Engineer: The target is tail protein X from Roseobacteraceae: MKYRTEKGDVLDAICAAHYGANGFDLQKVLAANMGLAALGPVFPRGIMIELPEDARIDPKPQMIRLVD

The starting design is a 91-residue minibinder: QAALNVSEERFANFPGLDPGMRERVRAAFSFIEENEKFDVDDSEDIRELVRLFRERIRDLDPEMRRELRAAFIHAIAVIYEAAQERRRRAQ

Structure prediction before any mutation:
């Protein structure tokens, strides 16, 4: 999934909003987005950020219902 | 170590960085240097480093914690990308 930044966005907040309360795998986000270091800690408007689904941290597998 | 030293040089030359945020990025690199044994390509090592950093700053006011987290994530990005570039040049 791609996200276009607004002025003042920070990667932590972008990821928290997308991935939710269970957290996210920062390494996978960085691997999908080479070049973020050059932008500094606070982003300008219009940067395209890739938010890979495999960076999402899922709940424990035993929460999956076996009868379904 | 050499990857962290390169990251500090990049930090020092980053133009336009607000002085307050510059100090927060410096603090983030110092924290990371305390944990120099982590593998930047290991998701569990990065996750643990993030946990330790959040615990280190937990008692600071909310706005300061927000800025320090932004600086910390940036510092990790700098180190990660420097490691990838070093690997590419070694091939």
């Amino acid at each position: 999934m791609k996200y276009r930044t607004e002025k003042g966005d920070v990667l932590d907040a972008i990821c928290a909003a997308h991935y939710g309360a269970n957290g996210f795998d920062l390494q996978k986000v960085l691997a999908a987005n080479m070049g973020l270091a050059a932008l500094g800690p606070v982003f300008p408007r219009g940067i395209m950020i890739e938010l890979p689904e495999d960076a999402r941290i899922d709940p424990k597998p035993q929460m999956i219902r076996l009868v379904d | 170590q050499a990857a962290l030293n390169v990251s500090e040089e990049r930090f020092a030359n980053f133009p336009g960085l607000d002085p307050g945020m510059r100090e927060r990025v410096r603090a983030a690199f110092s924290f990371i240097e305390e944990n120099e044994k982590f593998d930047v390509d290991d998701s569990e090592d990065i996750r643990e480093l993030v946990r330790l950093f959040r615990e280190r700053i937990r008692d600071l006011d909310p706005e300061m914690r927000r800025e320090l987290r932004a600086a910390f994530i940036h510092a990790i990005a700098v180190i990660y990308e420097a490691a990838q570039e070093r690997r590419r040049r070694a091939q």

How does it sit?

Analyst: Every structure here is predicted, and each binding outcome is computed from the modelled interface, not measured. Binder helix 4 supplies most contacts, lying across target V10 to D12 and a stretch from L26 to P41. Helix 3 reaches target D12, D25 to Q27 and I57, while binder F14, L17 and M21 gather around target A38 to P41. This design is the baseline, and swaps in the binder carry forward only when a design outranks the baseline.

Engineer: Binder H74 lies against target A37, G40 and P41. What does H74R do?

Analyst: It ranks lower. Arginine hydrogen-bonds to the target A37 backbone and still meets G40 and P41, but binder F14 loses target L39 and G40. A flexible, charged chain may suit this patch less than a ring.

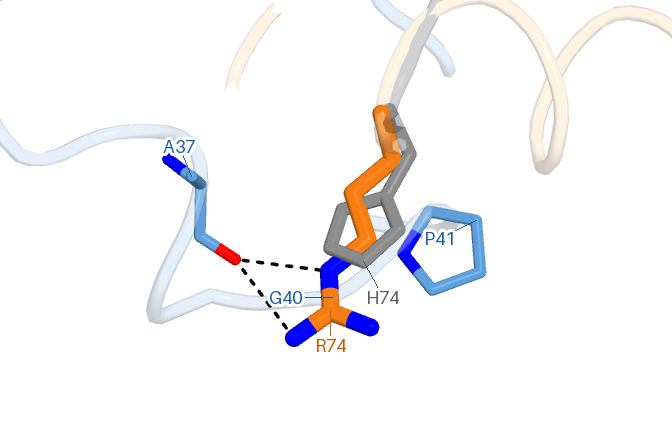
H74R beside target A37, G40 and P41, with the old side chain gray, the new orange and the target blue. Dashes in these pictures mark polar contacts in a single prediction; the text follows the consensus of the predictions, so the two can differ.

Engineer: What about R10V, S43T and A71E? R10 grazes target A37 and A38, S43 hydrogen-bonds to target D25 and Q27, and A71 brushes target P41.

Analyst: Predicted binding is weaker. V10 has no steady contact, T43 loses the bond to target D25, and E71 rests on target P41. The missing bond may matter, but the swaps cannot be separated.

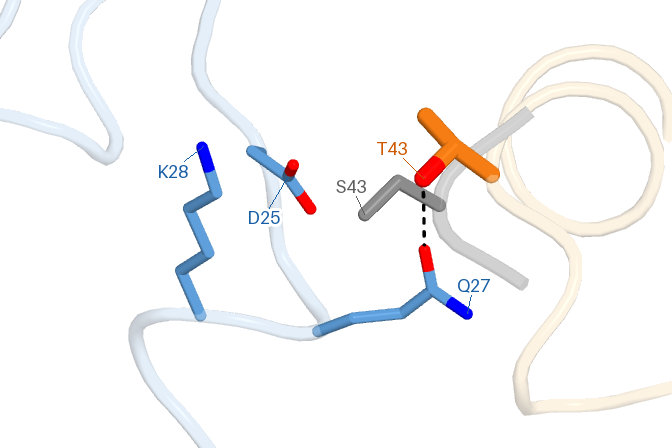
S43T with target D25, Q27 and K28.

Engineer: Binder L17, in a loop, touches target P41. And L17F?

Analyst: It is predicted to be tolerated, without gain. Phenylalanine meets the same proline, so the extra bulk apparently adds little.

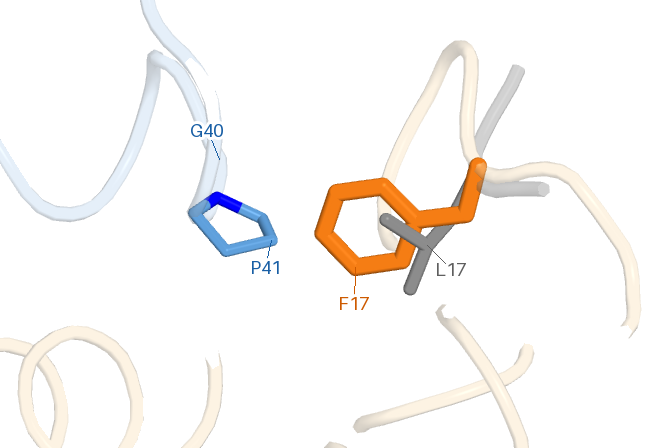
L17F near target G40 and P41.

Engineer: V50 in binder helix 3 just reaches target L26. How does V50L fare?

Analyst: It ranks about the same. The longer leucine settles against target L26, while binder F14 loses target L39, possibly offsetting the gain.

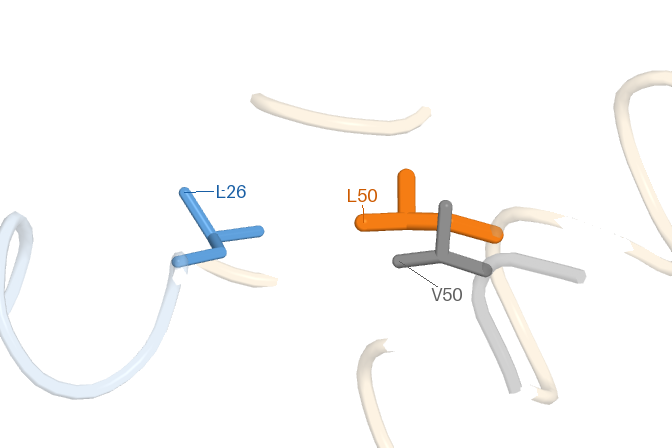
V50L beside target L26.

Engineer: And A71G in helix 4, where alanine skims target P41?

Analyst: Predicted affinity is essentially unchanged. Glycine skims it too, and binder V25 now touches that proline. The methyl group seems dispensable.

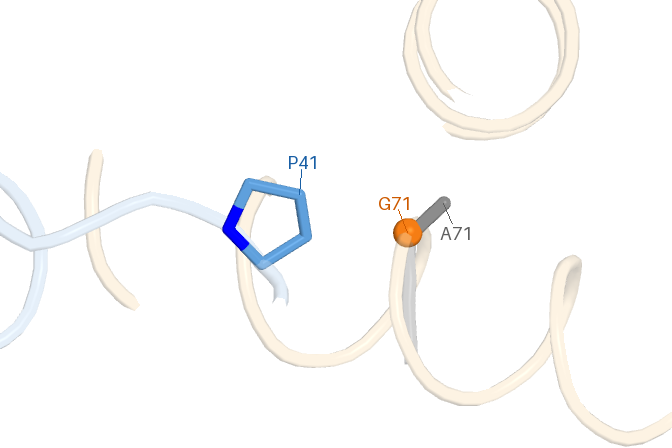
A71G next to target P41.

Engineer: Take F14Y, H74I and Y80G. F14 contacts target A38 to G40, H74 covers target A37, G40 and P41, and Y80 spans target Q27, L30, A31 and M34.

Analyst: Predicted binding is far weaker. Y14 shifts to target A37 and A38, I74 loses target A37, and G80 makes no lasting contact. Glycine removes a broad packing surface and tends to destabilize helices, so it is a likely contributor, though not isolated here.

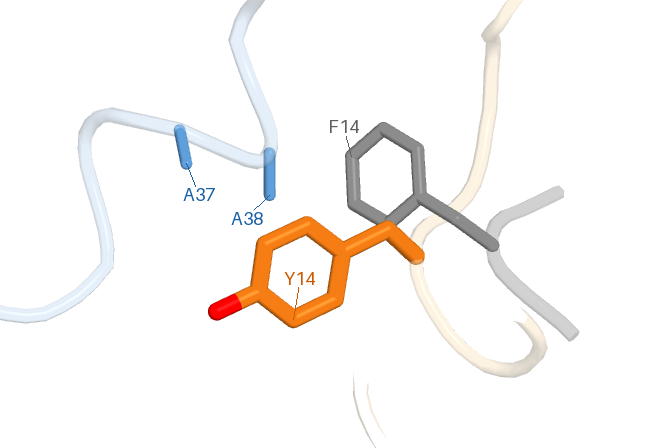
F14Y with target A37 and A38, the old binder overlaid on the new pose.

Engineer: Binder loop residue D41 lightly touches target Q27. What comes of D41E?

Analyst: It is predicted to be advantageous, and this design becomes the baseline. Glutamate still only grazes target Q27, and binder R54 loses its salt bridge to target D12, so the contacts do not explain the gain.

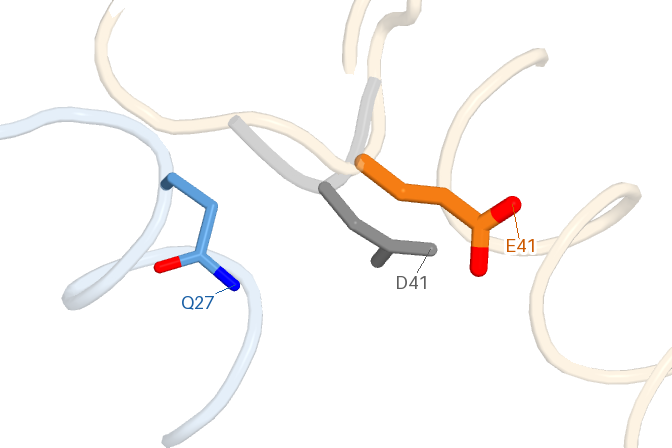
D41E near target Q27.

Engineer: What of F11A, I73V and H74Y? F11 in helix 1 has no steady contact, I73 meets target L11 and L26, and H74 meets target A37, G40 and P41.

Analyst: Predicted affinity is higher, and all three join E41 in the baseline. A11 stays off the interface, V73 adds target D12, and Y74 keeps histidine's partners. Binder R54 regains its bridge, R47 meets target I57 and A77 meets target L30, although binder S43 loses its bond to target Q27. Tyrosine may cover its patch better, but this design alone cannot assign credit.

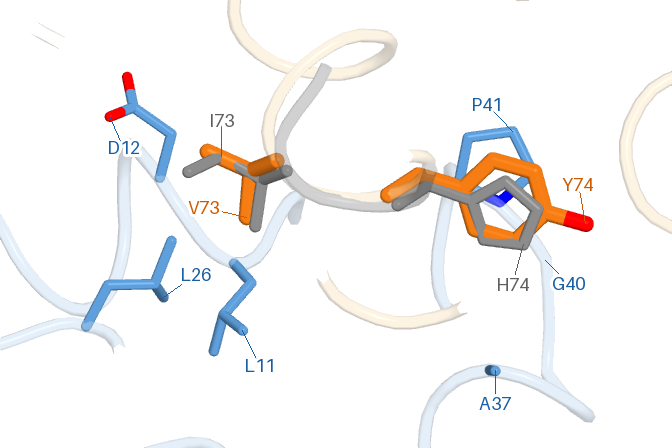
H74Y and I73V with target L11, D12, L26, A37, G40 and P41.

Engineer: Consider E41L, D42S and E81D. E41 grazes target Q27, and binder D42 has no steady partner. E81 in helix 4 lies against target M34, G35 and A37, hydrogen-bonding to the backbone of G35, L36 and A37.

Analyst: The design ranks lower. L41 and S42 only brush target Q27, while D81 loses the packing and the bond to target L36. Aspartate may be too short, though the loop swaps could contribute.

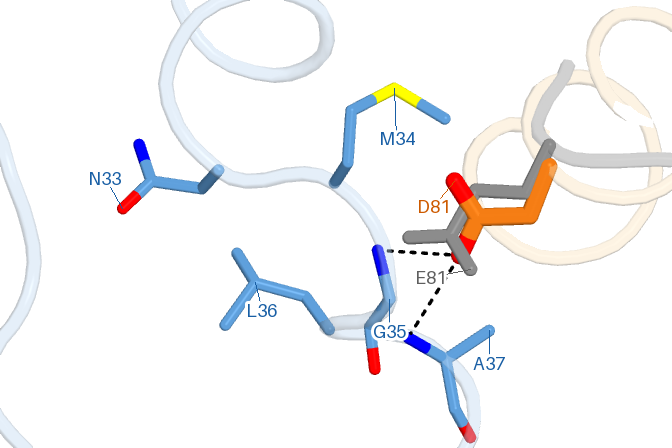
E81D alongside target N33 to A37.

Engineer: M21 in binder helix 2 rests on target P41. What happens with M21W?

Analyst: It is predicted to be damaging. Tryptophan reaches target V42 as well as P41, but binder R69 loses its packing against target D12. The large ring may disturb the fit.

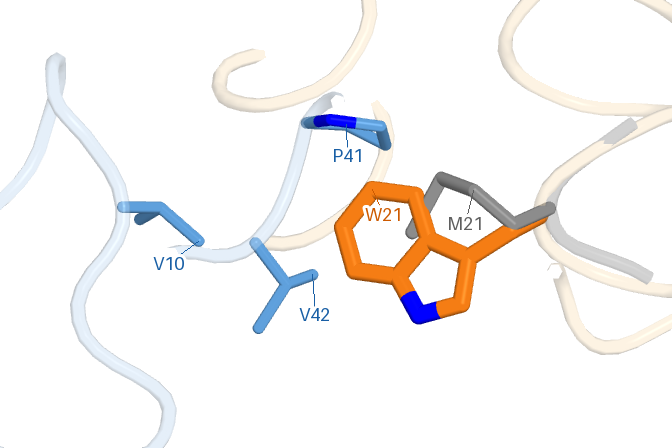
M21W with target V10, P41 and V42.

Engineer: And E41Q, R47K and E81K? E41 skims target Q27, R47 touches target I57, and E81 holds the target backbone from G35 to A37.

Analyst: Predicted affinity is lower. Q41 still skims target Q27 and K47 forms a salt bridge with target D25, but K81 only grazes target M34 and A37. Lysine cannot accept hydrogen bonds from backbone NH groups, a plausible cost within this combination.

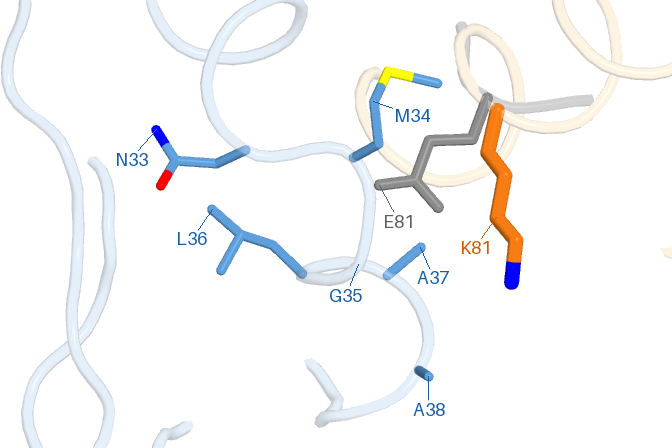
E81K beside target N33 to A38.

Engineer: Binder Y80 now hydrogen-bonds to target Q27 while covering Q27, L30, A31 and M34. How does Y80L compare?

Analyst: It ranks lower. Leucine retains only target L30, suggesting that hydrophobicity alone cannot replace tyrosine's breadth and hydroxyl.

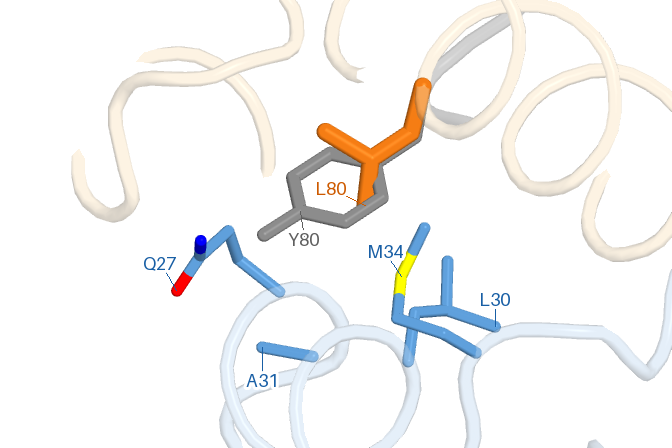
Y80L with target Q27, L30, A31 and M34.

Engineer: What about M21Q, at the methionine against target P41?

Analyst: Predicted binding is about the same. Glutamine merely brushes target V42, and binder A77 loses target L30. Methionine's contact with the proline appears optional.

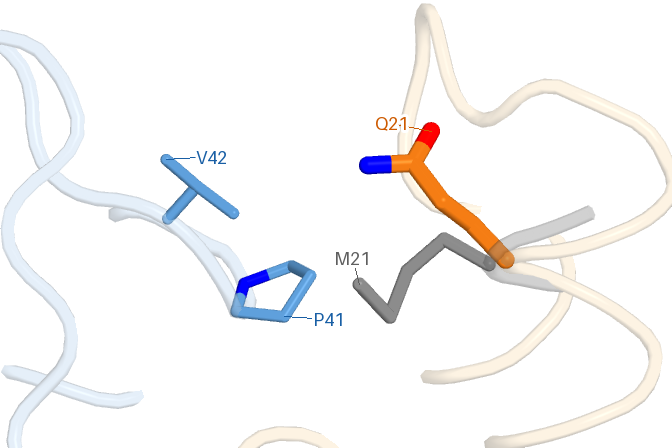
M21Q near target P41 and V42.

Engineer: How about Q1M, E63A and E81D? Of these, only E81 steadily contacts the target, along M34 to A37.

Analyst: The combination is predicted to be damaging. M1 and A63 remain off the interface. D81 keeps the backbone bonds but stops packing against target M34 and A37, and binder M21, R47 and A77 lose contacts. Shorter reach is again a plausible, unisolated cause.

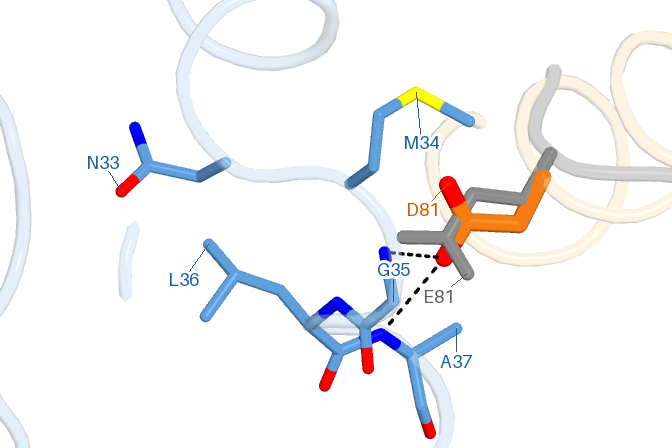
E81D with target N33 to A37.

Engineer: Binder Y74 sits on target A37, G40 and P41. What does reverting it with Y74H do?

Analyst: Predicted affinity is much lower. Histidine touches the same residues, so the contacts alone offer no explanation. This single swap does show that tyrosine matters in this baseline, perhaps because its larger ring covers the glycine and proline more fully.

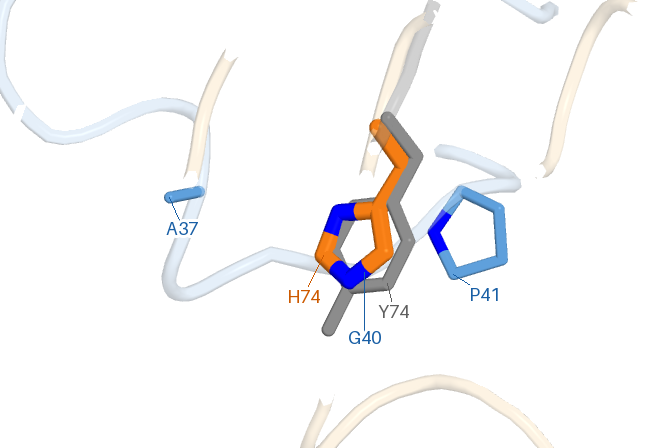
Y74H beside target A37, G40 and P41.

Engineer: Take I46V, R69K and A77Q. I46 touches target L26 and Q27, R69 forms a salt bridge with target D12, and A77 meets target L30.

Analyst: The design ranks far lower. V46 keeps its partners, K69 scarcely reaches target D12, and Q77 presses against target L30, L36 and A37. Binder R54 also loses its bridge, and Y80 its hydrogen bond. Lost charge pairing or crowding at position 77 could be responsible.

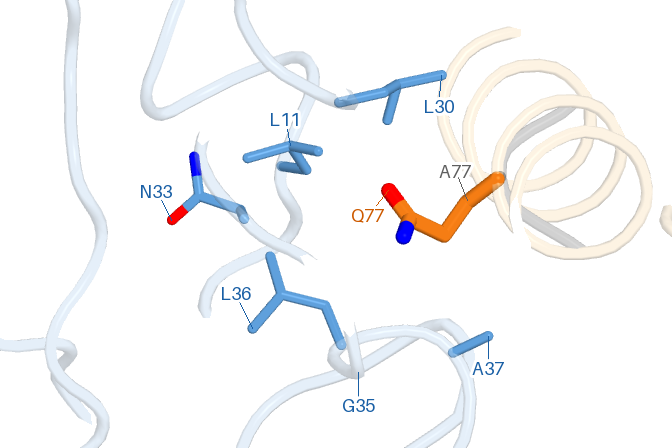
A77Q among target L11, L30, N33, G35, L36 and A37.

Engineer: R54 in binder helix 3 pairs with target D12. And R54M?

Analyst: Predicted binding is weaker. Methionine finds no steady partner, and binder R47 loses target I57. Contacts appear elsewhere, but apparently do not make up for the salt bridge.

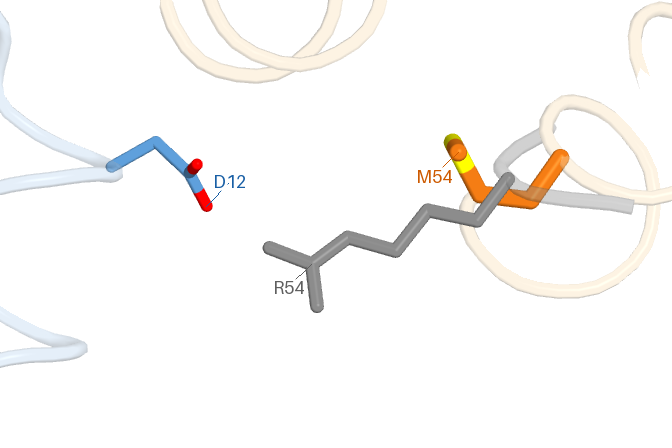
R54M near target D12.

Engineer: What does E81Q do, where glutamate bonds to the backbone of target G35, L36 and A37?

Analyst: It is predicted to be damaging. Glutamine touches target A37 but bonds only to G35. Its length is similar, so the charged carboxylate probably matters, suiting the exposed NH groups where a target helix begins.

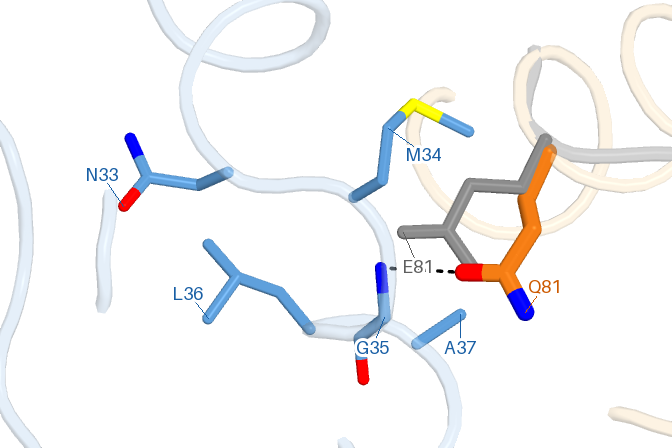
E81Q alongside target N33 to A37.

Engineer: Which design ranks highest overall?

Analyst: The one carrying F11A, D41E, I73V and H74Y, which outranks the start and has a confidently predicted interface: QAALNVSEERAANFPGLDPGMRERVRAAFSFIEENEKFDVEDSEDIRELVRLFRERIRDLDPEMRRELRAAFVYAIAVIYEAAQERRRRAQ

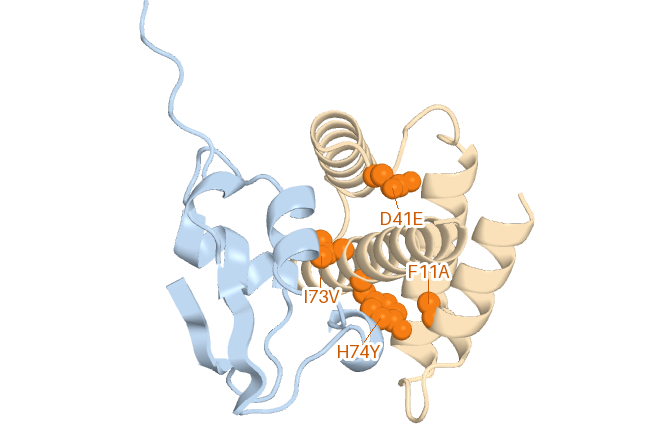
The final complex, target pale blue and binder pale orange, with side chains that differ from the start as orange spheres.

Engineer: What does this target want from a binder?

Analyst: The predictions favor a helix 4 with tyrosine at 74 over target A37, G40 and P41, tyrosine at 80 across target Q27 to M34, and glutamate at 81 facing the target G35 to A37 backbone. They favor arginine at binder 54, and probably 69, beside target D12. The best design also keeps hydrophobic I46, V73 and I76 around target L26, a small residue at binder 77, and glutamate at 41, whose benefit is unexplained.

They argue against histidine or arginine at binder 74, smaller side chains at 80, tryptophan at 21, and neutralizing E81. Shortening that glutamate or reversing its charge also looks unfavorable, though those swaps appear only in combinations. Extra bulk at binder 17 or 50 brings no predicted gain.